User: This nanobody is designed against a DUF1801 domain-containing protein from Flavobacterium. How does it sit on the target?

Target: MDTETASFFEKLSHPLQAGILHLRDGIKNSFPSLRENIKWNAPNYQYKDIDFLTFNLAKPKEIRLVLHRGAKVKEALTDNLIDDQSGLLQWAAKDRAILTFSSMDEITAQEQNLKAIIQKWMDRL

Starting nanobody: QVQLQESGGGVVGPGGSLRLACAFSGRGASSLIMAWFRQTPGEERDFVAAISSTGRDISYGDFVEGRFTITRDNAKNTVNLQMNFLKPEDTADYYCAAIIQGYPGDGDNYWGQGTQVTVSS

Computed backbone of the complex, before any changes:
């Protein structure tokens, strides 16, 4: 874990920080191959050097996870990148989707769906 | 409280260049992501470019196609947008924005008042 990432979490002050740490631990435990760093002032995850999952913690009443394909040139898509039967994803583009959690109860209720979504997204990178 | 002031807009012919500047100030401003958005009347704001607080990470909207360059000078508290090969469809109000965190184009921004760019056909 690099110094910038350690400093971010040491200084984390957010009303939902228990939920944030729970999500972080779940991601790291379920996907040990991911590299964690800080990008765009937020925790960010790379698979095979491709940025694809970034937190947005700017709002105190929610935790947002943004799935994307980074800033590199990408081929056009005809459909959303993955098929999500859970209904958790709010699509902003065919290769950009947002998950939002407002409580620990929501996080624990959706934890297996989140892991399935992350795995499906990684398979398409 | 973050303060943003844009400048450098104007009228230019197709293929021309303009350089926009945004002066930023306020507590914690050097830690903010800086960005440019643009807007035509009756439309939503389009993401143009963003640069991280250190300058390490940069992102551009797809329509930029290599024509614009965002740069940042934390010693002078300015962010600049160099716009080359301008087209009539680049005509818009250009807004400087400051972002606390998040993937570029996502989330809430602090906004400047805007500067008009007109590309005459």

Reply: It gathers around the target's loop residues W40 and N41. With the nanobody numbered sequentially, I33 in CDR1, S52, D57 and S59 in CDR2, and P104 in CDR3 all lie against W40. CDR3 also reaches across the target's strands, where binder Y103 meets V66 and R96. Binder R56, D57, D106 and D108 form salt bridges with target E4, K39, R64 and K59, respectively. All structures and binding effects here come from computation rather than measurement.

User: What does the mutation S31N do?

Reply: Predicted affinity is about the same. This CDR1 residue hydrogen-bonds to target N41 through its backbone, which asparagine does as well as serine. Some contacts elsewhere drop away, including the salt bridge from binder D57 to target K39, with no clear net effect. The parent sequence keeps S31.

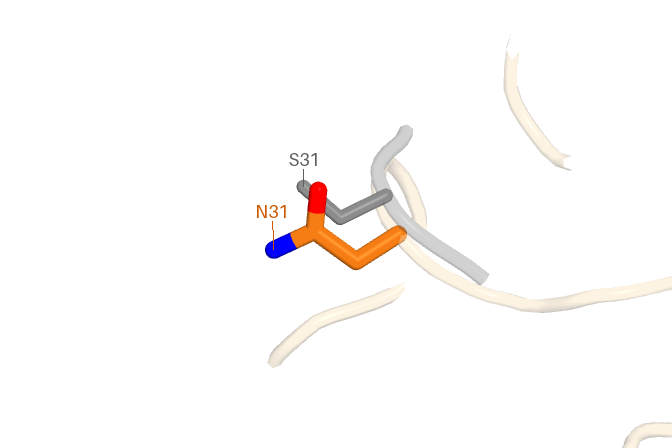
S31N, with the old side chain gray and the new one orange; target residues, blue in the close-ups, are too distant to appear here. In every panel, a dashed line is a polar contact in that particular model; only those that persist from model to model count as bonds in the text.

User: What about S53G with D106L?

Reply: This variant is expected to be a stronger binder. In CDR2, S53 only grazes target N41, and glycine makes no lasting contact. In CDR3, D106 gives up a hydrogen bond to target N56 and its salt bridge with R64, while leucine settles against V66, R96 and I98. Covering that largely greasy strand surface may be worth more than the polar contacts, though the mutations are not tested separately. Both enter the parent sequence.

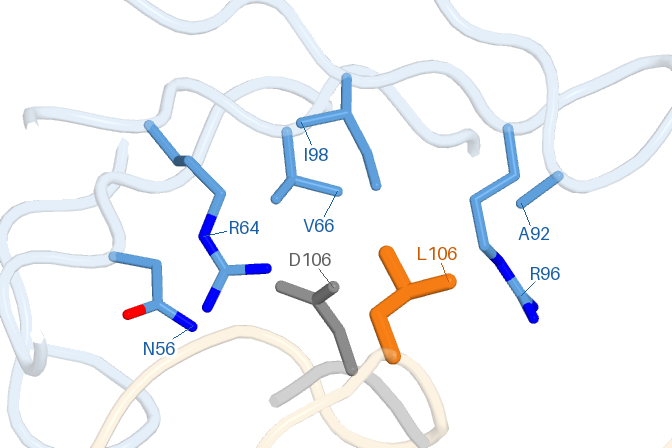
D106L with target N56, R64, V66, A92, R96 and I98.

User: How does Q101T fare?

Reply: Predicted affinity falls sharply, and the variant has no reliable docked position. In the parent sequence, this CDR3 glutamine hydrogen-bonds to the backbone of target N41 and L57 and rests against N41, A42 and L57. Threonine is shorter and branches early, so it probably cannot span the two loops in the same way. Q101 stays.

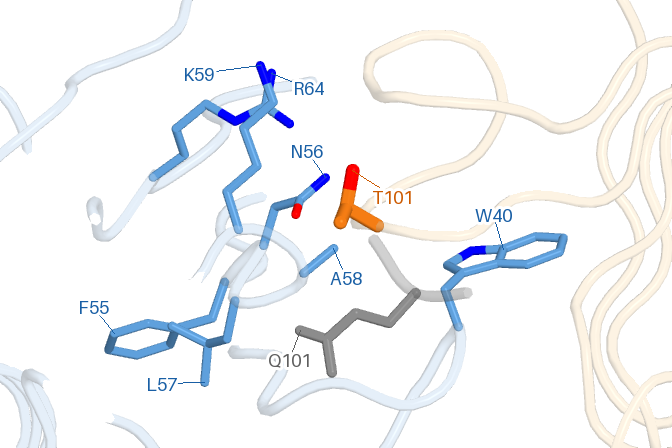
Q101T laid onto the parent's pose, near target W40, N56, L57 and A58.

User: And R56K together with Q101T?

Reply: Predicted affinity is again far lower, with no trustworthy pose. Binder R56 in CDR2 normally pairs with E4 on a target helix and hydrogen-bonds to the backbone of I38. Lysine keeps the charge but has fewer hydrogen-bond donors. Since Q101T alone already causes a large drop, this says little about the lysine. Neither is kept.

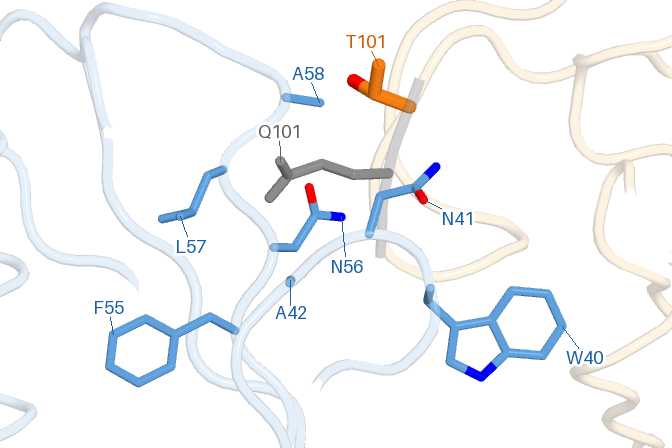
Q101T in the paired variant, near target W40, N41, A42 and L57.

User: What happens with S59R and Y103G?

Reply: The pair is predicted to diminish binding greatly, and its placement on the target is uncertain. Binder S59 lies against target W40, where arginine may be too bulky. Binder Y103 covers target V66, H68 and R96 and hydrogen-bonds to the backbone of G70. Glycine removes that whole side chain and may loosen CDR3. Either mutation could be responsible, and the parent sequence is unchanged.

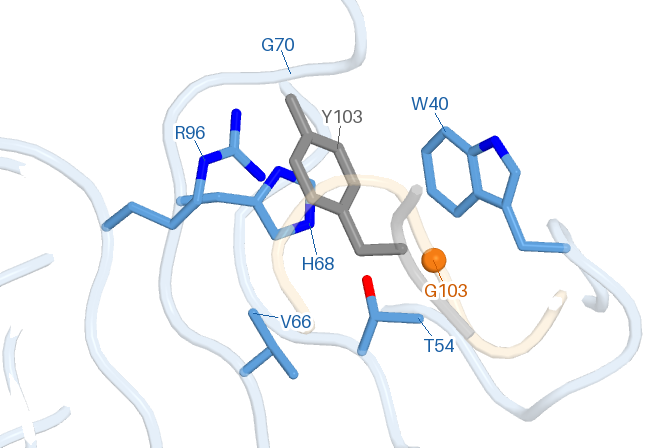
Y103G with target T54, V66, H68, G70 and R96.

User: What about Y103F?

Reply: Predicted affinity holds roughly steady. Phenylalanine keeps the ring against target V66, H68 and R96 but, lacking the hydroxyl, loses the bond to G70. That suggests the ring matters more than its polar tip. The parent sequence retains tyrosine.

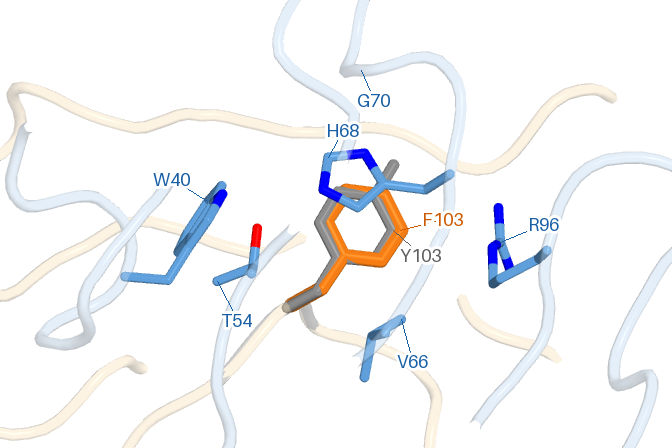
Y103F with target T54, V66, H68, G70 and R96.

User: How do I51M and S52L do together?

Reply: They score below the parent sequence in predicted affinity. Both are in CDR2. Position 51 hardly reaches target W40 as either isoleucine or methionine. S52 fits against W40, whereas the larger leucine only brushes W40 and N41. A small residue may suit that spot better, although an effect of methionine on the loop cannot be excluded. Both are dropped.

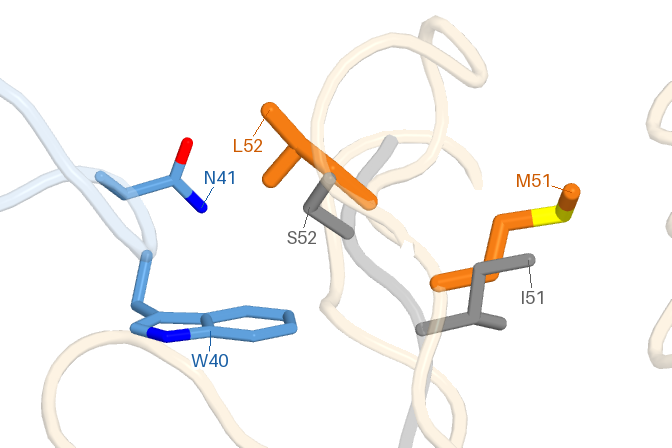
I51M and S52L with target W40 and N41.

User: And S59T with G105E?

Reply: Predicted affinity rises. Binder T59 keeps the contact with target W40 and, with its added methyl group, also reaches A71. In CDR3, G105 has no steady partner, but glutamate lies along target R96 and forms a salt bridge with it. Elsewhere, binder D57 regains its salt bridge with target K39, L106 picks up A92, and Y103 loses its bond to G70. Better packing and the new charge pair are both plausible causes, and the two mutations join the parent sequence.

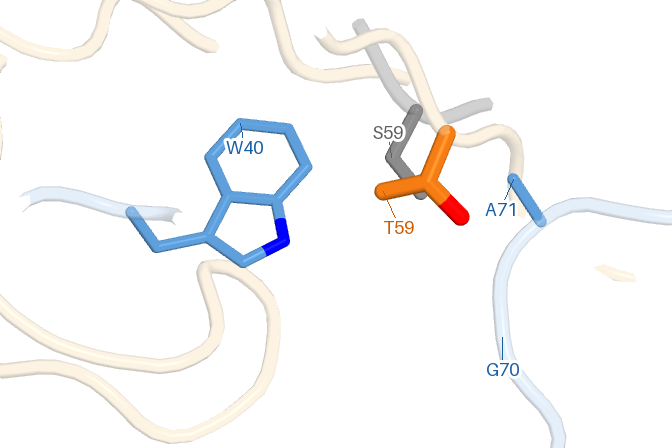
S59T with target W40, G70 and A71.

User: What does Q101T do on this parent sequence?

Reply: It is expected to be a weaker binder, though the drop is smaller than before and a pose is retained. Threonine still hydrogen-bonds to the backbone of target N41 and touches N41, L57 and A58, but it loses the backbone bond to L57 and the contact with A42. This fits the idea that glutamine's length lets it link both loops. The newer mutations may cushion the loss. Q101 remains.

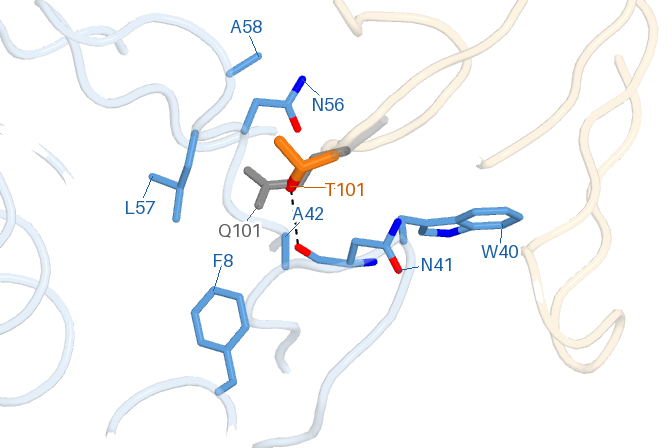
Q101T with target W40, N41, A42, L57 and A58.

User: How about T59P?

Reply: Predicted affinity is lower. Proline touches target W40 and A71 just as threonine does, so the visible losses lie elsewhere. Binder A50 leaves W40, and binder R56 loses its links to target E4 and I38. Proline restricts the backbone and lacks an amide hydrogen, which may shift the rest of CDR2. T59 is kept.

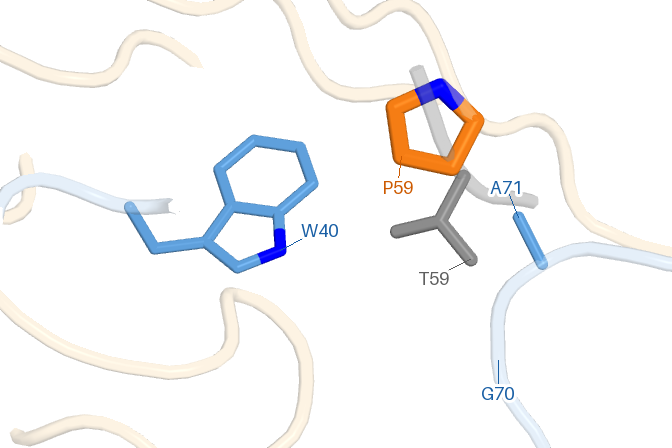
T59P with target W40, G70 and A71.

User: What does G107A do?

Reply: It is predicted to boost binding. This CDR3 position only skims target N56 with either residue, but its neighbors gain contacts. Binder Y103 now rests on target T54, and the backbones of Y103 and L106 hydrogen-bond to N56. Alanine is less flexible than glycine and may steady the loop in a shape that fits the strands. A107 goes into the parent sequence.

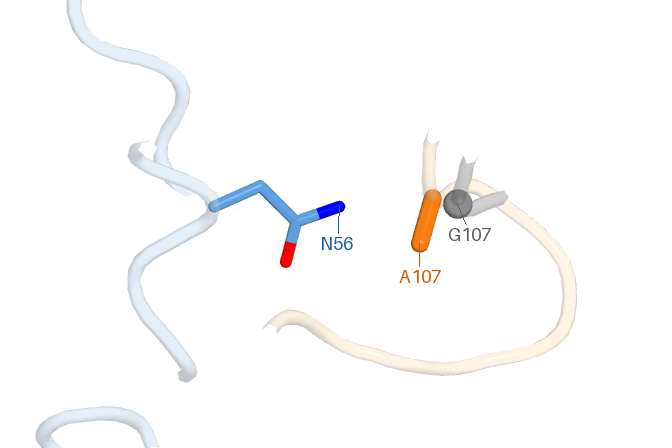
G107A with target N56.

User: What about D57W and G102A?

Reply: Predicted affinity drops steeply, and no dependable pose emerges. Binder D57 sits against target K39 and W40 and pairs with the lysine's charge, which a bulky, neutral tryptophan cannot do. Binder G102 in CDR3 makes a backbone-to-backbone hydrogen bond with W40, and even a methyl group might obstruct so close an approach. Their effects cannot be separated, and neither carries forward.

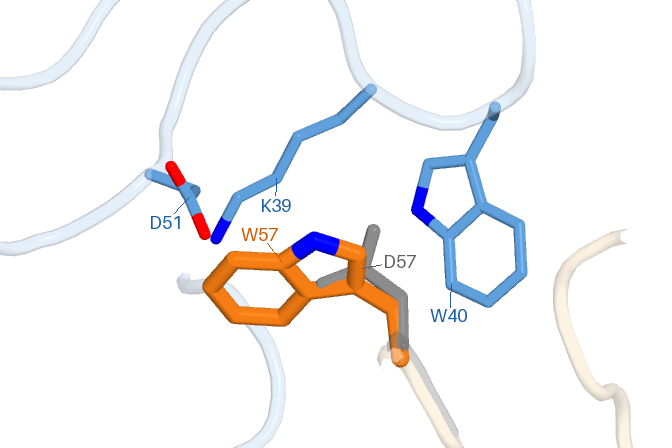
D57W laid onto the parent's pose, near target K39, W40 and D51.

User: And G102S with L106I?

Reply: This variant scores far below the parent sequence in predicted affinity, with no convincing placement. Serine also adds a side chain where glycine approaches target W40. Binder L106 lies on target V66, A92 and I98, and isoleucine, though equally greasy, branches nearer the backbone and may fit differently. Both variants that replace G102 fare badly, which points toward that glycine, but each carries a second mutation. The parent sequence stands.

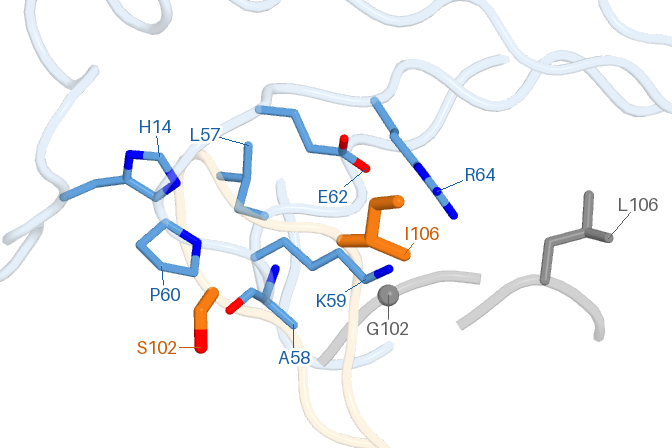
L106I and G102S laid onto the parent's pose, near target L57, A58, K59 and R64.

User: How do I33V and Q101W fare?

Reply: The variant is expected to be a much weaker binder, and its pose is unresolved. Valine shortens the CDR1 side chain that rests on target W40 and N41. Tryptophan at binder position 101 replaces a slim amide with a large ring, which probably cannot reproduce the backbone bonds to target N41 and L57. That agrees with the threonine results, though I33V may contribute. Neither is adopted.

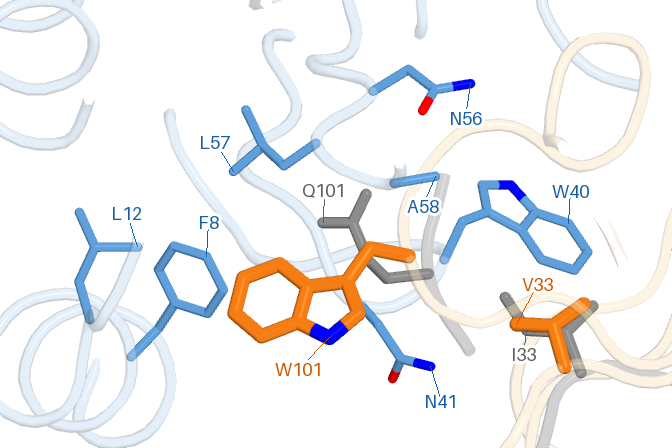
Q101W and I33V with target F8, W40, N41 and L57.

User: What happens with A107I?

Reply: Predicted affinity is far lower. Isoleucine loses alanine's faint contact with target N56, and the interface rearranges. Binder D57 and framework residue D62 lose their salt bridges with target K39 and R96, and I33 leaves N41. Hydrogen bonds appear to target W40, N56 and G70, so the contacts do not fully explain the size of the drop. The loop may have room for a methyl group but not a large branched side chain. A107 stays.

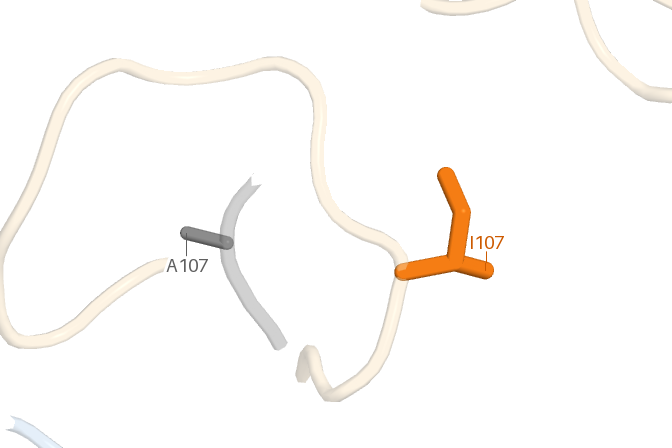
A107I with the earlier binder laid onto the new pose, and no target residue near enough to draw.

User: Which design comes out best overall?

Reply: The one carrying S53G, S59T, G105E, D106L and G107A. Its predicted affinity is far higher than the starting design's, and its interface is modelled with confidence.

Final nanobody: QVQLQESGGGVVGPGGSLRLACAFSGRGASSLIMAWFRQTPGEERDFVAAISGTGRDITYGDFVEGRFTITRDNAKNTVNLQMNFLKPEDTADYYCAAIIQGYPELADNYWGQGTQVTVSS

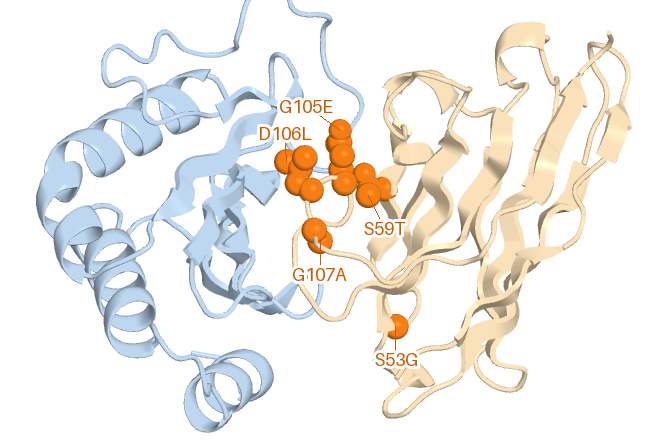
The final complex, with the target pale blue, the binder pale orange and the side chains that differ from the start as orange spheres.

User: So what does this target want from a binder?

Reply: The predictions favor a close fit around target W40 and N41, supplied by binder I33, A50, S52, D57, T59 and P104, with G102 bonding backbone to backbone. They favor glutamine at binder position 101, linking the backbones of target N41 and L57. On the strands, the preferred designs have an aromatic ring at 103, against target V66 and H68, and leucine at 106, over V66, A92 and I98. Alanine at 107 appears to support that arrangement.

Around these, the best design matches charges: binder R56 with target E4, D57 with K39, D62 and E105 with R96, and D108 with K59.

The predictions argue against threonine at binder position 101, proline at 59 and a bulky branched residue at 107. More tentatively, since the evidence comes from paired mutations, they disfavor large side chains at 52, 57, 59 and 101, any side chain at 102, and removing the ring at 103.